Side-chain changes in a minibinder against a YgjP-like metallopeptidase

The target is a YgjP-like metallopeptidase domain-containing protein from Bacillota.

Target sequence: MRLGFMHGTRYIEFDVAFRKRKTIQISITPPNEIKVSVPRGMSEENIIDIVKIKANWIEKKILYFKDIKYEKINRKFINNEPFMYLGRSYLLQIEVDKNIKDPQVKLFQGKIYVYTSIKDKRIIQGAMEKWYREKTKEKVEERVKYYLHLFKKEPRSIRIKQQKRIWASCTYRDDLLFNWRCVMARPDVLDYIIVHEMCHMHHKNHSKDYWNMVESIIPDYRDKKEWLKIHGYKMIL

Starting minibinder: MDKYEKENEEYGNKLLAEVDAITKGGKLSDAQKEKIAEIMQHYLTLQYKEPTYEHIKHKGKDYILFTEDENVFFLKL

The predicted pose of the binder on its target:
Amino acid sequence: MRLGFMHGTRYIEFDVAFRKRKTIQISITPPNEIKVSVPRGMSEENIIDIVKIKANWIEKKILYFKDIKYEKINRKFINNEPFMYLGRSYLLQIEVDKNIKDPQVKLFQGKIYVYTSIKDKRIIQGAMEKWYREKTKEKVEERVKYYLHLFKKEPRSIRIKQQKRIWASCTYRDDLLFNWRCVMARPDVLDYIIVHEMCHMHHKNHSKDYWNMVESIIPDYRDKKEWLKIHGYKMIL
Amino acid sequence: MDKYEKENEEYGNKLLAEVDAITKGGKLSDAQKEKIAEIMQHYLTLQYKEPTYEHIKHKGKDYILFTEDENVFFLKL
């Protein structure tokens, strides 16, 4: 079901999904897709009334994506396609050799080489995901060790995970979970992601004390946070 | 779902049960509303989210709004 309303001179439209839950959720998929999940039985009038509470927030988000010239990335996994690693773009170079049993990925002379027996998108994507996961694990473990002396406890575990919309998290038992795509970020932004989660070992919230701890380690953390906001959508396979 | 995710989910369910217990008492004080917001923020952090929150009143009903990036959640009290 699609609903909409006028907000100033802009007509805001959104898709409605009815669900078995008490909460109402407004979600924006860049650049301008709006989805609203509501409890079953909610009237169209009441749905519009609730969404209007955040009309200014919605408009601000849509204008933000317009200002940064958001471009949806459709991955093809072909030669010369750019992929991010440590904040830089590297061109993909596919090398086909029918004697290769298992695909291999190497960063060499400014390119990401994929060696494979078959030029197949899913095989290439799978090989690259394995490579990024390995690189993220190596880098995260190195950087956690580097920062560990600033903390009064160690993480219980460090895990590399498939996660849809988050870069990292800390469980209530101090397990640090990192998206396998984190290594696509600039090294200083990756350090911010790591320190952000390590600070959650001491503060399970986003209070002023939490941010004071983050700032004490990374004084310019706001710049790293902004970089992720601008570039994070490009950190994909 | 691995062992760590299961532990986190079980703990999250305890947090939700605590919220339910507070809300079942009927009319909520400002202190109770803030406690609910803190518990829910903690719960959402376990779900790998970093929301801010605000208390609002709309057409005589109390809500807590949790905002993170491109998402807003309304919890009706």

All structures and binding effects described here are computed predictions, and none has been measured.

The F74M change in the binder's third strand lowers predicted affinity. F74 pairs its backbone with target I24 and rests its ring against I24, I26, I50, I53 and K54. Methionine keeps the backbone hydrogen bonding but reaches only I24 and I50. A slim, flexible chain probably covers this isoleucine-rich patch less well than a broad ring, so the parent sequence keeps F74.

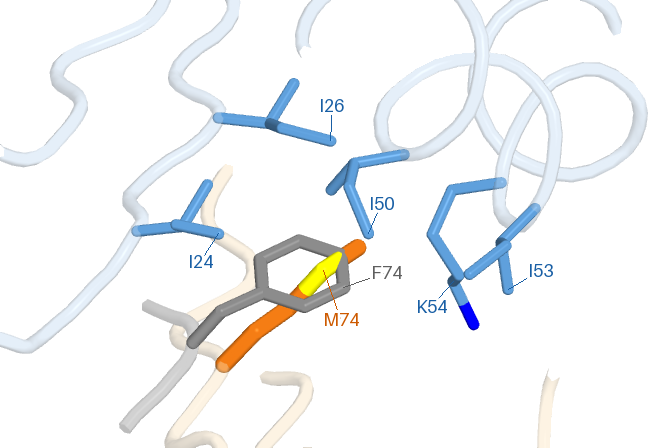
F74M with target I24, I26, I50, I53 and K54, showing the old side chain in gray, the new one in orange and target residues in blue. Here and below, any dashes link polar atoms that lie close in one sampled model; the discussion ignores those that don't recur across predictions.

Next door, L75I brings a large predicted loss and is dropped. Leucine and isoleucine both just graze target T23. Elsewhere, binder T45 and N71 gain contacts with target N205 and S27, while binder E50 stops lying against H196. These small differences do not explain so large a drop.

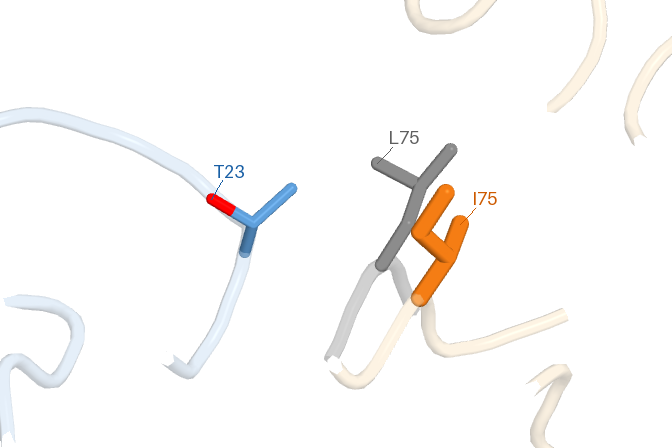
L75I beside target T23.

Y63F, in the binder's second strand, ranks about level with the parent sequence. Either ring sits against target I50, which suggests that the hydroxyl adds little to this hydrophobic contact. Y63 stays.

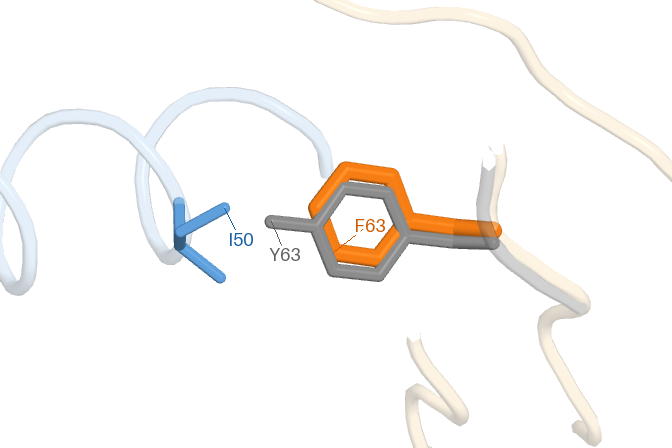
Y63F with target I50.

In the binder's first helix, E7W is predicted to weaken binding. E7 forms a salt bridge with target R156, though it also lies near the like-charged D175. Tryptophan gives up that bridge and meets R165 in a shifted pose. Binder D2 loses its bridge to K161, and binder Y4 leaves R156 and R159. New contacts from binder Q47 and E50 apparently cannot make up for this disruption along the helix, and E7 is retained.

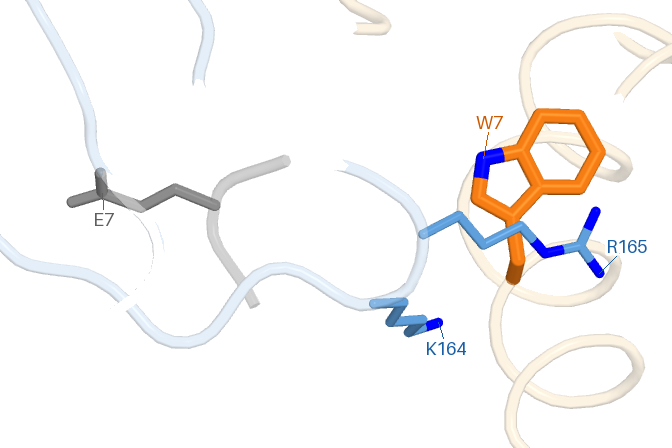
E7W with target K164 and R165, the old binder overlaid on the new pose.

One helical turn along, Y11S underperforms by a wide margin in silico. Binder Y11 lies against target Y172, whereas the short serine finds no lasting partner. The pose shifts, separating binder Y4 and E7 from R156 and binder N8 from T171. The aromatic contact seems to help hold the whole helix in position, so Y11 remains.

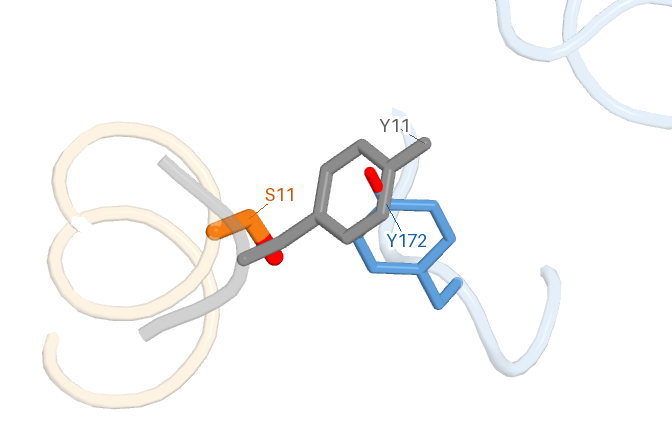
Y11S with target Y172, the old binder overlaid on the new pose.

With I56M, in the binder's first strand, predicted affinity is essentially unchanged. Both side chains touch target I53, so this spot seems to accept a branched or an unbranched hydrophobic residue. Added contacts from binder T45 and L75 bring no clear benefit, and the change is not kept.

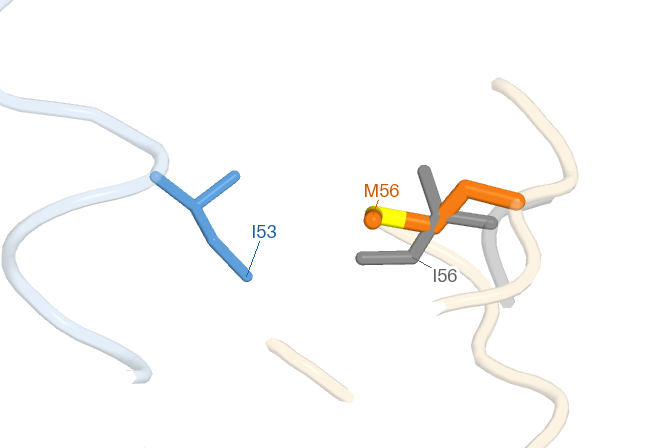
I56M with target I53.

Y4F also leaves the ranking about where it was. In the binder's first helix, phenylalanine meets the same target residues as tyrosine: R156, R159 and D175. Even among these charged neighbors, the ring appears to matter more than its hydroxyl. The parent sequence keeps Y4.

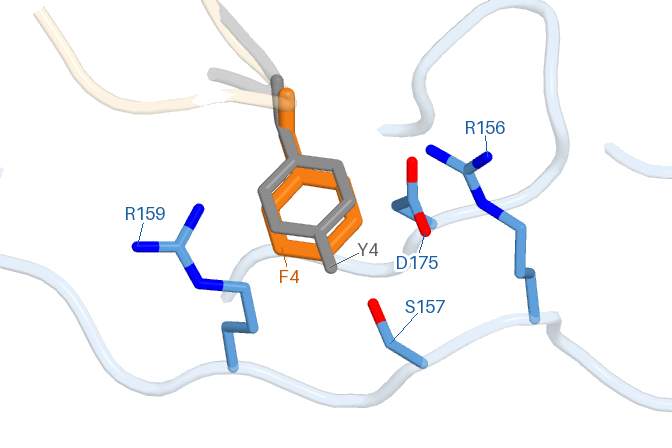
Y4F with target R156, S157, R159 and D175.

K49Y, in the loop after the binder's second helix, gives a predicted gain. The lysine only brushes target H206, while tyrosine hydrogen bonds to Q25 and lies against R165. A polar-tipped ring plausibly suits a spot near an arginine better than another positive charge does. Binder Q41, N71 and L75 gain contacts with target N205, S27 and K22, while binder I56, T67 and E70 lose side-chain contacts with I53, W57 and I28, so the benefit may not be purely local. This variant becomes the parent sequence.

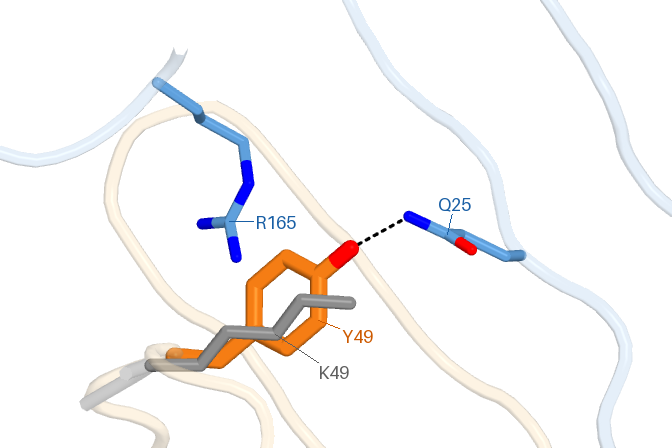
K49Y with target Q25 and R165.

On that background, P51V makes no clear difference to predicted affinity. This loop proline hardly meets target H206, whereas valine hydrogen bonds to it through the backbone. Binder Y49 gains contacts with A168 and H196, but binder Y48 leaves I166 and S169, and L46 leaves Y172. The loop region seems to trade one set of contacts for another, and P51 stays.

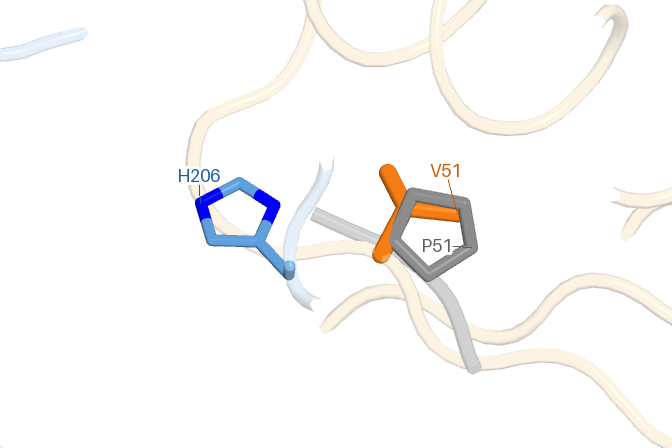
P51V with target H206.

The E70N variant, altered just before the binder's third strand, ranks alongside the parent sequence. Both residues pair with target I28 backbone to backbone, an interaction that needs no particular side chain. Binder D69 gains a salt bridge with K61 as binder D2 loses one with R159. The change is set aside.

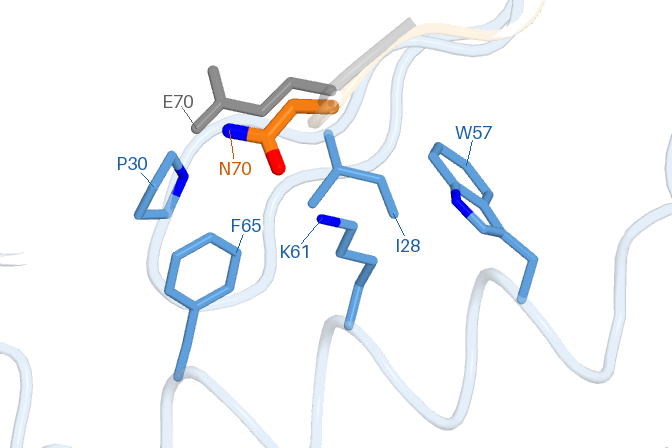
E70N with target I28, P30, W57, K61 and F65.

E68D, in the binder's second strand, is neutral in silico. Glutamate and aspartate carry the same charge and both only skim target W57, so shortening the side chain probably has little to disturb. A new bridge from binder D69 to K225 comes with small contact losses elsewhere. E68 remains.

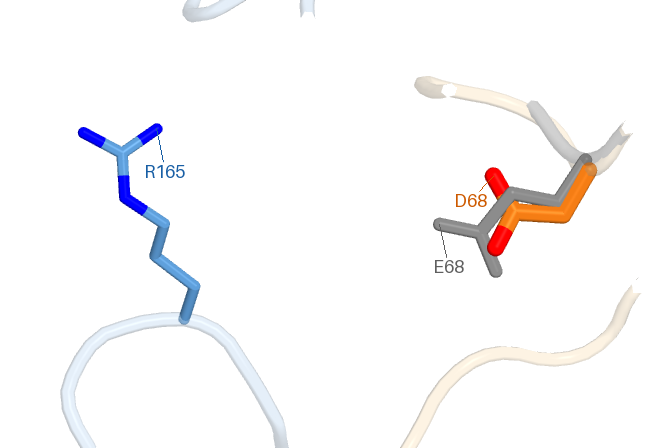
E68D with target R165.

For N71A, predicted affinity holds roughly steady. In the binder's third strand, N71 hydrogen bonds to target Q25 and S27, while alanine makes only glancing contact with Q25, I26, S27 and W57. Those bonds may be worth little more than bonds to water, or gains elsewhere, such as binder D69 bridging to K225, may offset their loss. The parent sequence keeps N71.

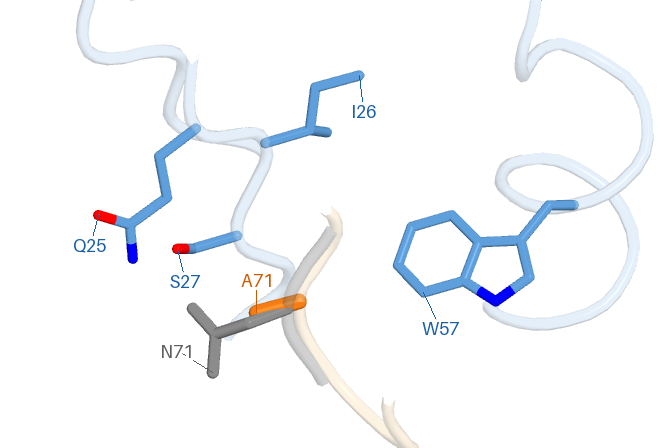
N71A with target Q25, I26, S27 and W57.

E70L produces neither a predicted gain nor a loss. Leucine preserves the backbone pairing with target I28 and adds side-chain contact with I28, P30 and F65, which looks like a good hydrophobic match. Yet acidic, neutral polar and hydrophobic residues all rank alike here, suggesting that the backbone is what this position contributes. E70 stays.

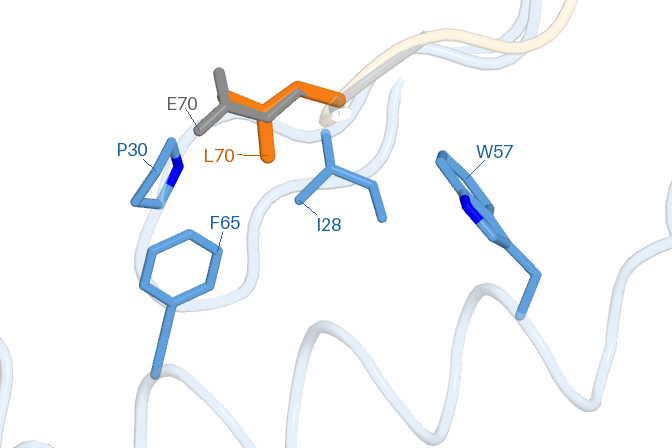
E70L with target I28, P30, W57 and F65.

In the binder's second helix, L46R performs about as well as the parent sequence in silico. Leucine rests against target Y172. Arginine keeps that contact, extends to T171 and hydrogen bonds to the C170 backbone. However, binder D2, Y4 and N8 lose contacts with R159, R156 and T171, which may cancel the benefit. L46 is retained.

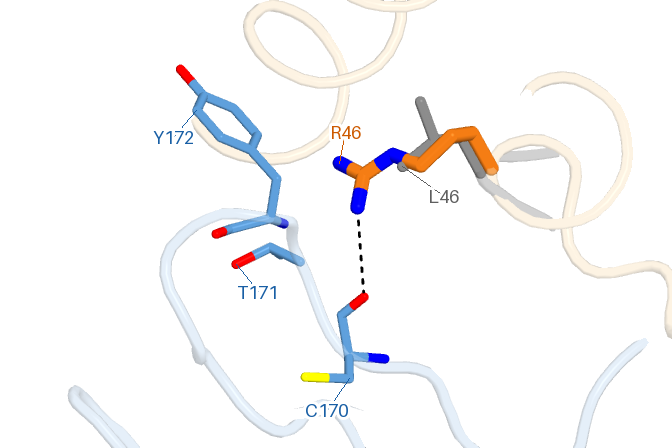
L46R with target C170, T171 and Y172.

N8D has no appreciable effect on predicted affinity. In the binder's first helix, asparagine and aspartate both touch target T171 and hydrogen bond to the Y172 backbone. Their similar size and shared ability to accept a hydrogen bond probably make them interchangeable here. N8 stays.

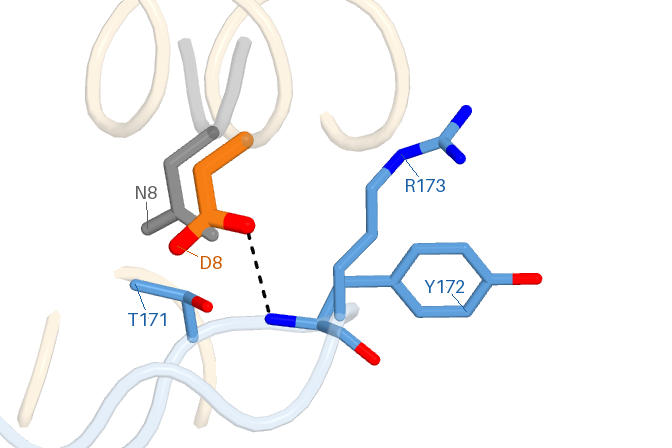
N8D with target T171, Y172 and R173.

H42T, in the binder's second helix, is predicted to strengthen binding. Histidine lies against target K204, and threonine keeps that contact while adding a hydrogen bond to N205. Binder T45 now hydrogen bonds to H206, E50 bridges to K225 and Y4 meets L177, although binder D2, Y4 and L46 lose contacts with R159, R156 and Y172. The smaller polar side chain may let the helix settle more snugly against the target's K204 to H206 loop. This variant becomes the parent sequence, carrying K49Y with it.

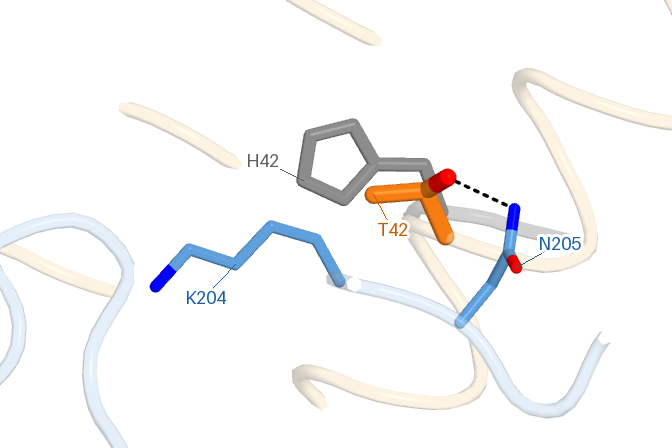
H42T with target K204 and N205.

Against that parent sequence, D69Y ranks about the same. In the binder loop before the third strand, D69 makes a backbone hydrogen bond to target K61 and a salt bridge with K229. Tyrosine loses both and only brushes W57, K61, W167 and L228. Binder Y48 swaps I166 and S169 for a hydrogen bond to Q25, and Y49 reaches W167 and A168, so rearrangement may be compensating. D69 remains.

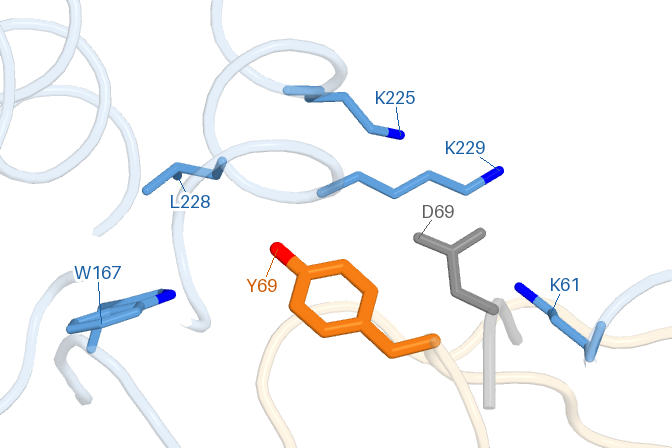
D69Y with target K61, W167, K225, L228 and K229.

Q47R, in the binder's second helix, leaves predicted affinity much as it was. Glutamine scarcely reaches target R165, and arginine has no consistent target contact, so little seems to be at stake at this position. Binder I56 regains contact with I53 without a clear benefit, and the change is not adopted.

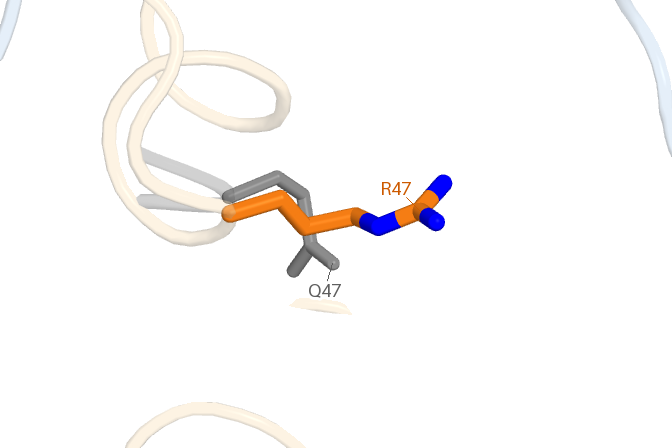
Q47R, with no target residue close enough to be drawn.

The best design overall is the starting minibinder with K49Y and H42T. It ranks far higher than the start, and its interface is predicted with confidence.

Final sequence: MDKYEKENEEYGNKLLAEVDAITKGGKLSDAQKEKIAEIMQTYLTLQYYEPTYEHIKHKGKDYILFTEDENVFFLKL

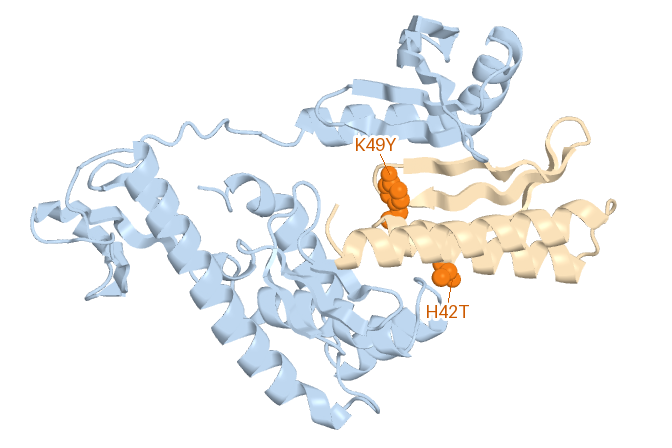
The final complex, with the target in pale blue, the binder in pale orange and the side chains that differ from the start as orange spheres.

The predictions favor a binder that pairs a strand with the target's I24 to I28 segment, using the backbones of binder residues 70, 72 and 74. Phenylalanine is preferred over methionine at 74, where it covers the target's isoleucine patch, and leucine is strongly preferred over isoleucine at 75, for reasons the contacts leave open. Nearby, either tested ring works at binder 63, and either tested hydrophobic chain at 56.

Along the binder's first helix, the predictions favor tyrosine at 11 against target Y172, glutamate at 7 facing R156, an aromatic ring at 4 and a small hydrogen-bond acceptor at 8. The predicted gains come from the second helix and the loop after it, with threonine at binder 42 bonding to target N205 and tyrosine at 49 bonding to Q25.

The changes to avoid are those that thin out the side chain at binder 74, branch it near the backbone at 75, strip the ring from 11 or replace the charge at 7 with a bulky aromatic. Binder positions 46, 47, 51 and 68 to 71 tolerate the substitutions tried, but added contacts there do not by themselves raise predicted affinity.